The target, a DUF386 domain-containing protein from a Bacillota bacterium: MKETDVIIDHISRWREALGFISDEGQFYDYLCKALQCFPDEGAVPLGNKGAKALVSAYTPGKKETLWEAHRKYYDLQFLVSGQERIGWAPLKGLTEEIPYDEEKDIAFYRGTGDFFLFRKEYFILLSPDEGHQPGLFTPGQTPVKKIVIKIPVAHIR

The starting design, an 82-residue minibinder: MLGRRLSPEDIDFLRKLARIVGNPAELERRLRRVRTAREALEFFRELRDIAEKDAPDRENLPDALDDAFFGHFPEAEGERRR

The site lay across target strands and neighboring loops, with nonpolar Leu66, Ile98 and Phe108 among charged residues such as Glu68, Asp101 and Lys104. The binder met it with its first and fourth helices and the loop preceding the fourth. All structures and effects on binding were computed, not measured. Each mutant of the binder was made from the running best and compared with it.

Leu17Lys+Ile20Leu+Asp57Thr+Glu59Leu made predicted binding far weaker, and no reliable pose emerged. Ile20, in the first helix, had rested on the target's Leu66, Ile98 and Phe108, while Glu59, in the fourth, had formed a salt bridge with the target's Lys52. Losing that charge pair may have mattered, but the four substitutions could not be separated.

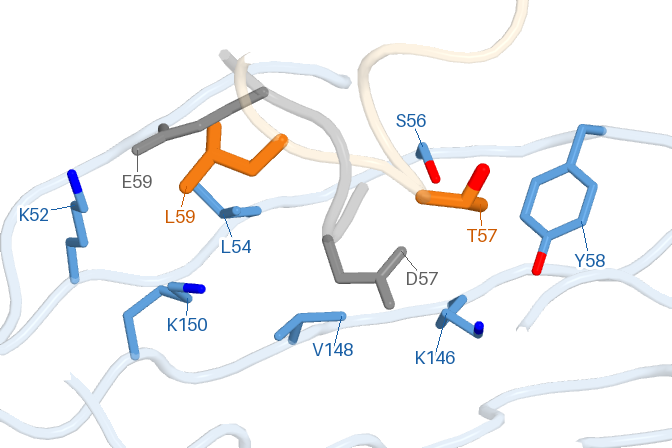
Asp57Thr and Glu59Leu overlaid on the earlier pose near target Lys52, Leu54 and Lys150, with old side chains gray, new ones orange and target residues blue. Here and below, any dashes link polar atoms that lie close in one sampled model; the discussion ignores those that don't recur across predictions.

With Glu59Arg alone, predicted affinity fell sharply and the pose became uncertain. Arginine reversed the charge facing the target's Lys52, plausibly turning attraction into repulsion.

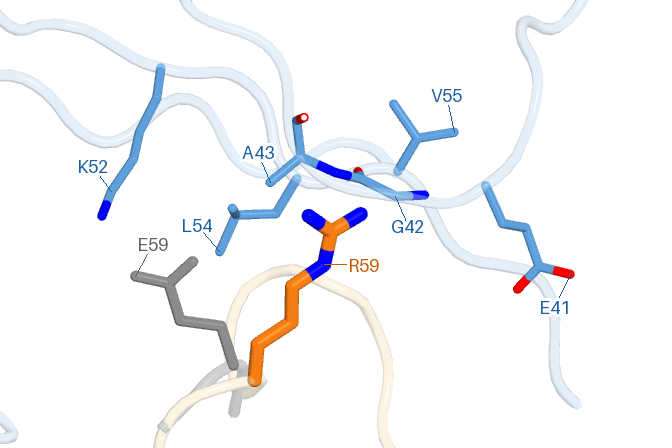
Glu59Arg overlaid on the earlier pose near target Lys52 and Leu54.

Glu59Pro was also computed to be highly unfavorable, again without a dependable pose. Proline could not replace the salt bridge and may have strained the helix. All three replacements at this position had removed the carboxylate, suggesting that the starting pose relied on it.

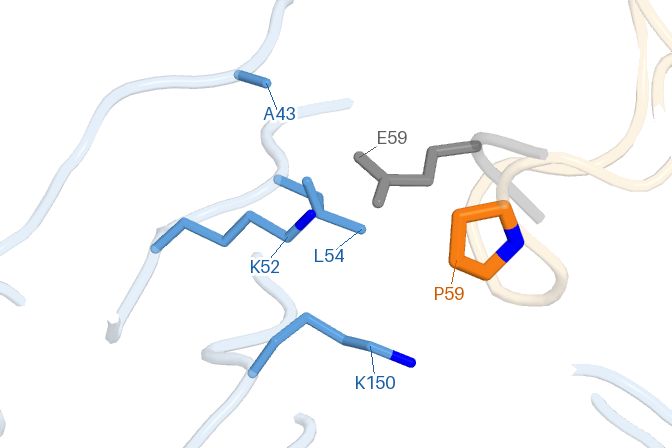
Glu59Pro overlaid on the earlier pose near target Lys52 and Leu54.

Phe44Gln was predicted to stabilize the complex and became the running best. Neither side chain at this third-helix position touched the target consistently, so the effect was presumably indirect. The pose shifted: the binder's Pro56 gained a backbone hydrogen bond to target Ser56, and its Arg58 exchanged a salt bridge with target Glu68 for one with Glu41.

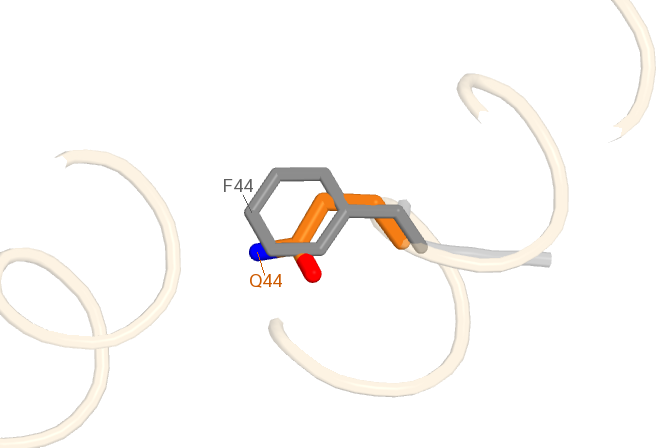
Phe44Gln, with no target residue near enough to be drawn.

Ile20Ala+Leu61Lys+Pro62Ala+Asp67Asn raised predicted affinity greatly, and all four were carried forward. Ala20 lay against the target's Leu66 and Phe108, where isoleucine had touched Ile98 and Phe108. In the fourth helix, Lys61 kept leucine's contact with Phe108 and added a salt bridge to target Glu68, despite the nearby positive charge of target Lys62. Asp67 had sat close to the target's acidic Asp101 and Glu103, whereas neutral Asn67 hydrogen-bonded to Asp101. Ala62 made no lasting contact but may have suited the helix better than proline. This mutant could not apportion the credit.

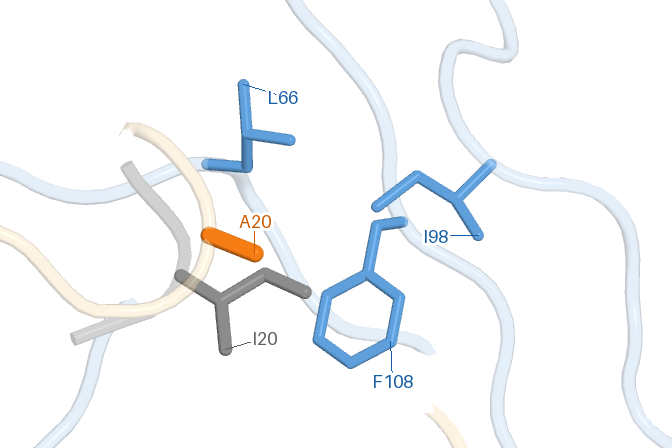
Ile20Ala beside target Leu66, Ile98 and Phe108.

The predicted effect of Ala20Pro+Gly22Thr+Pro24Val+Asn60Gln was strongly negative, leaving no trustworthy pose. The binder's Gly22 and Pro24 had only grazed the target loop around Glu64, and its Asn60 had leaned on target Lys104. Proline in the first helix and the loss of a flexible glycine just beyond it could each have distorted the backbone.

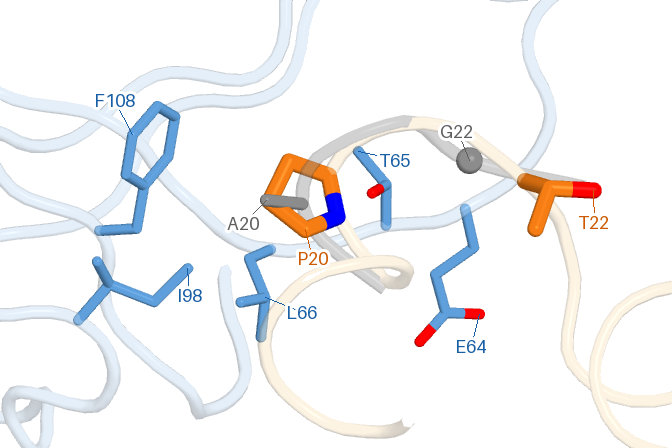
Ala20Pro and Gly22Thr near target Glu64, Thr65, Leu66 and Phe108.

Leu65Lys was predicted to destabilize the complex severely, and the binder had no well-defined placement. From the fourth helix, leucine had packed against the target's Phe108. A charged group was probably hard to accommodate in that nonpolar contact.

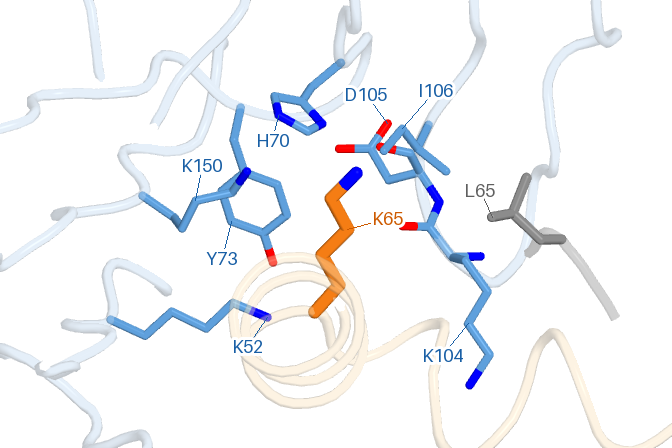
Leu65Lys overlaid on the earlier pose near target His70, Lys104 and Ile106.

Predicted binding was weaker with Ala20Gly. Without alanine's methyl group, the residue scarcely reached the target's Leu66 and Phe108, and glycine may also have loosened the helix.

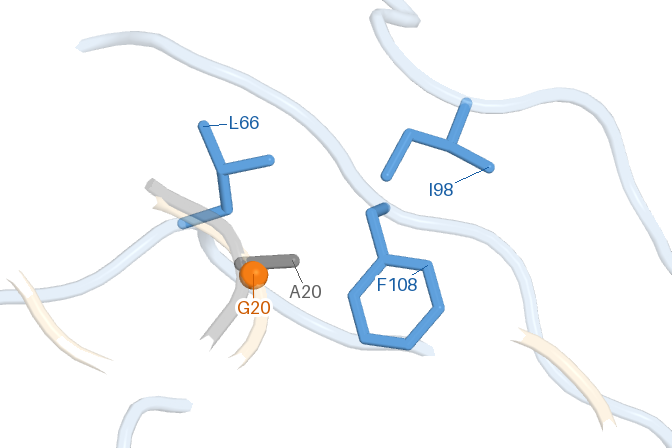
Ala20Gly beside target Leu66, Ile98 and Phe108.

Asp12Glu+Ala20Ile+Lys61Leu+Asn67Asp, which restored three starting residues, lowered predicted affinity. The pose moved, Leu61 could not pair with target Glu68, and Asp67 again faced the like charges of target Asp101 and Glu103, although it bridged to Lys104. Ile20 touched the target's Ile98 in place of Leu66, and position 12 stayed off the interface. The result supported the three earlier substitutions as a group.

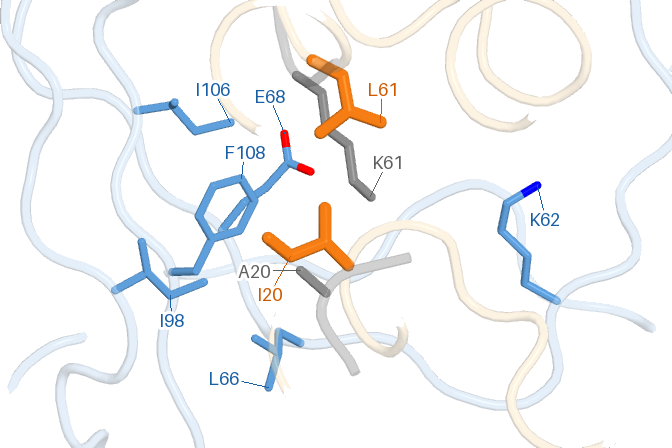
Ala20Ile and Lys61Leu near target Leu66, Glu68, Ile98 and Phe108.

Glu42Ala was computed to be favorable and joined the running best. This third-helix position had no persistent target contact before or after, so local contacts did not explain the gain. Elsewhere, the binder's Leu17 settled on target Ile98, Gly22 formed a backbone hydrogen bond with target Lys63, and Asn23 packed against that lysine. Ala20 lost its contact with target Leu66.

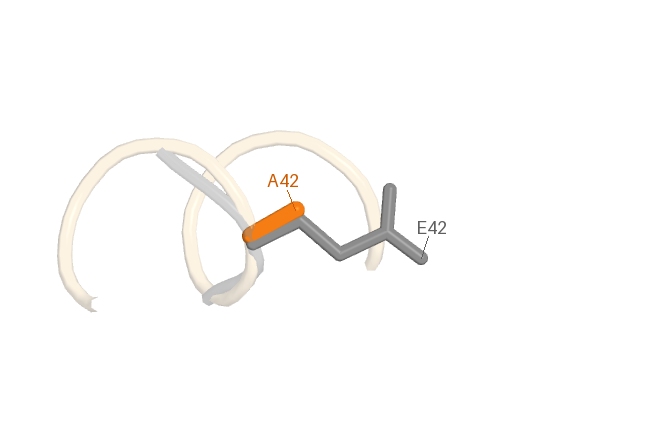
Glu42Ala, with no target residue within drawing range.

For Asp63Gln, the predicted effect was negative. Glutamine still reached from the fourth helix to the target's Lys104 but lost aspartate's salt bridge, suggesting that the charge mattered beyond simple contact. The binder's contacts with target Lys63 also disappeared.

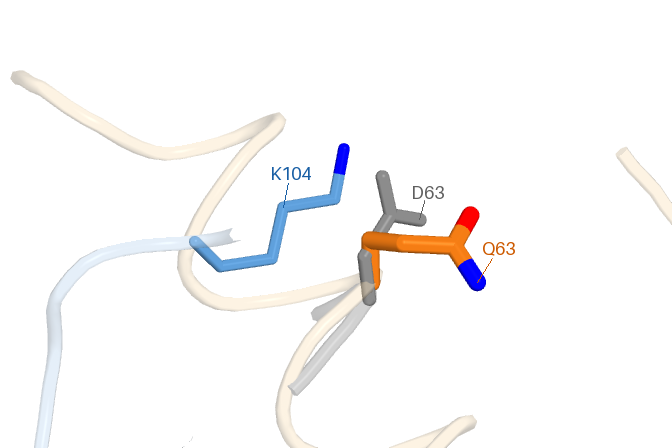
Asp63Gln beside target Lys104.

Arg19Trp weakened predicted binding. Like arginine, tryptophan at this first-helix position packed on the target's Leu66 and made a backbone hydrogen bond to it. The cost may have arisen nearby, where the binder's Leu17 left target Ile98 and its Gly22 and Asn23 left target Lys63.

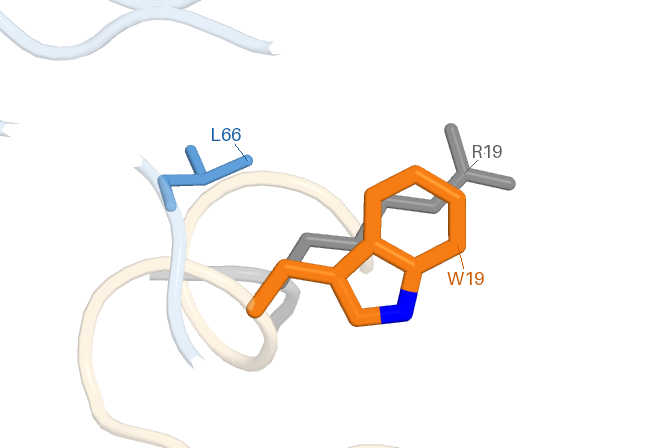
Arg19Trp beside target Leu66.

Predicted affinity also fell with Asn60Gln. The longer amide kept the contact with target Lys104 and even added a hydrogen bond to its backbone. However, the binder's Asn23, Pro24 and Ala55 lost their packing on the target, so the local gain may have come at the expense of the wider fit.

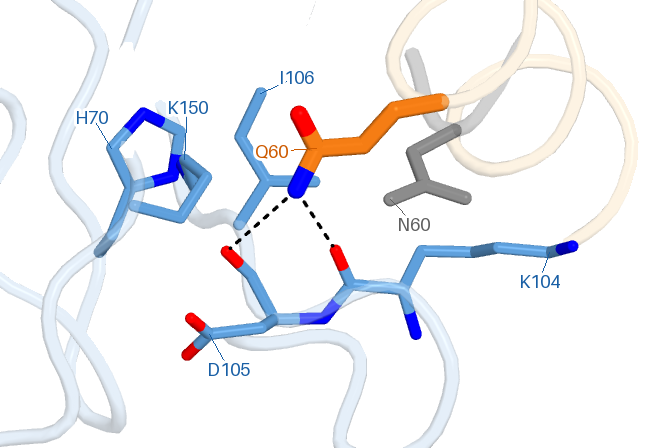
Asn60Gln near target His70, Lys104 and Ile106.

Ala68Arg was computed to be very unfavorable and yielded no credible pose. Alanine in the fourth helix had just brushed the target's Ile98, and a long, charged side chain probably found too little room there.

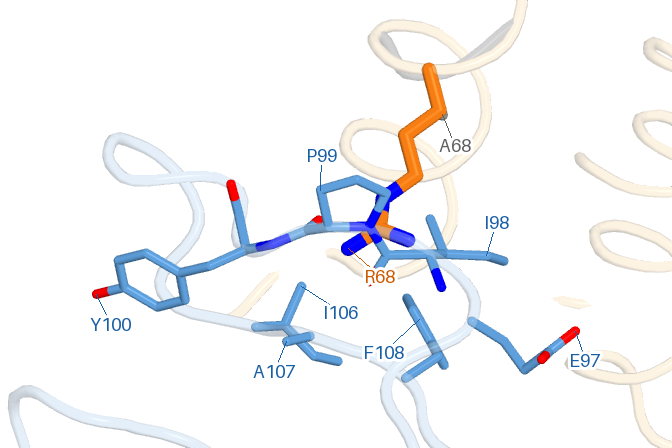
Ala68Arg overlaid on the earlier pose near target Ile98, Ile106 and Phe108.

Lys16Pro+Leu17Met+Asp63Asn+Ala68Asp left predicted binding much weaker and the pose unresolved. The original residues had met the target's Glu97, Ile98 and Lys104. A proline within the first helix, the loss of the charge facing Lys104 and a new charge beside Ile98 were all plausible causes.

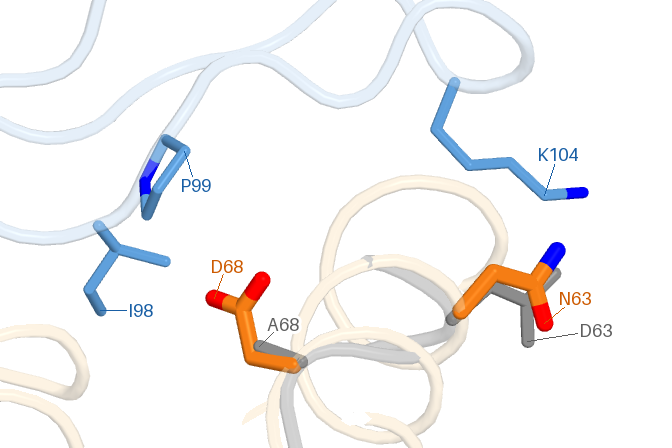
Asp63Asn and Ala68Asp overlaid on the earlier pose near target Ile98 and Lys104.

Ala20Ile on its own was predicted to destabilize the complex greatly. Isoleucine touched the target's Ile98 as well as Phe108, but the binder's Leu17 lost Ile98, and the contacts with target Lys63 vanished. The branched side chain may have held the helix away from the surface. With glycine also disfavored, alanine appeared to be the best-fitting size tried.

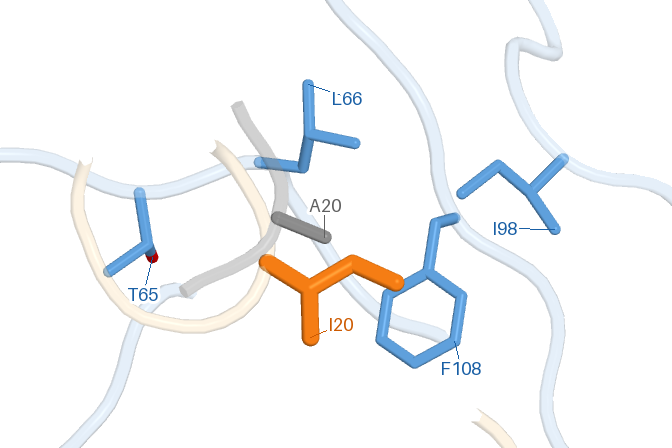
Ala20Ile beside target Leu66, Ile98 and Phe108.

With Arg19Ile+Asn23Gln+Ala55Leu+Arg58Pro, predicted affinity dropped steeply. In a shifted pose, Ile19 still packed on the target's Leu66 but lacked the backbone hydrogen bond. The enlarged loop residues Gln23 and Leu55 no longer met target Lys63 and Tyr58, respectively, while Pro58 rested on target Ser56. No one substitution could be assigned the loss.

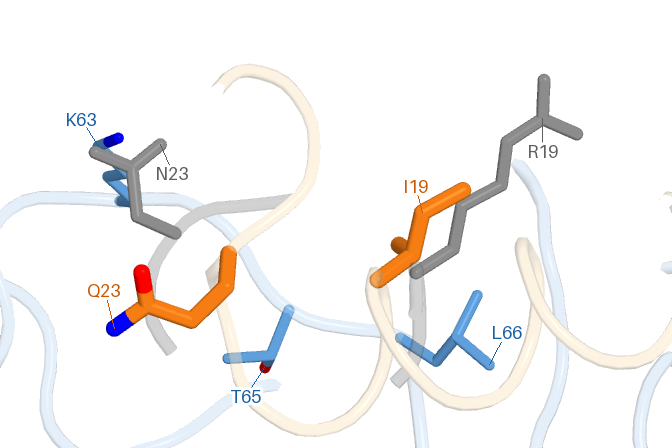
Arg19Ile and Asn23Gln near target Lys63, Thr65 and Leu66.

The best design overall carried Ile20Ala+Glu42Ala+Phe44Gln+Leu61Lys+Pro62Ala+Asp67Asn. Its interface was modelled with confidence, and its predicted binding was far stronger than that of the starting design.

Its sequence: MLGRRLSPEDIDFLRKLARAVGNPAELERRLRRVRTAREALAFQRELRDIAEKDAPDRENKADALDNAFFGHFPEAEGERRR

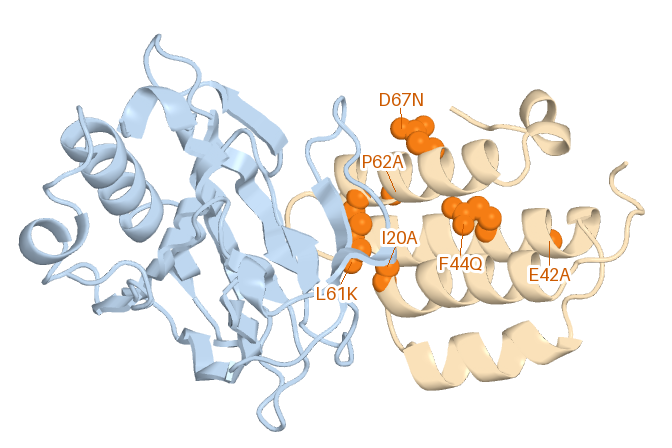
The whole final complex, with the target pale blue, the binder pale orange and side chains differing from the start as orange spheres.

The predictions favored a closely fitted nonpolar patch on the target's Ile98 and Phe108, supplied by the binder's Leu17, Leu65 and a small Ala20, with alanine also at 68. Around it, they favored an acidic residue at 63 for target Lys104 and the shorter amide at 60. Lys61 facing target Glu68 and neutral Asn67 facing target Asp101 were favored too, though only as part of a group. The binder's Arg19 and Gly22 provided backbone hydrogen bonds to target Leu66 and Lys63, and its Asp57 paired with target His70 and Lys150. Glu59 resisted replacement in the starting pose, although its salt bridge was absent from the final one, and Ala42 and Gln44 helped from outside the interface. The predictions disfavored charges at 65 and 68, isoleucine or glycine at 20, tryptophan at 19 and, less certainly, new prolines in the contacting helices.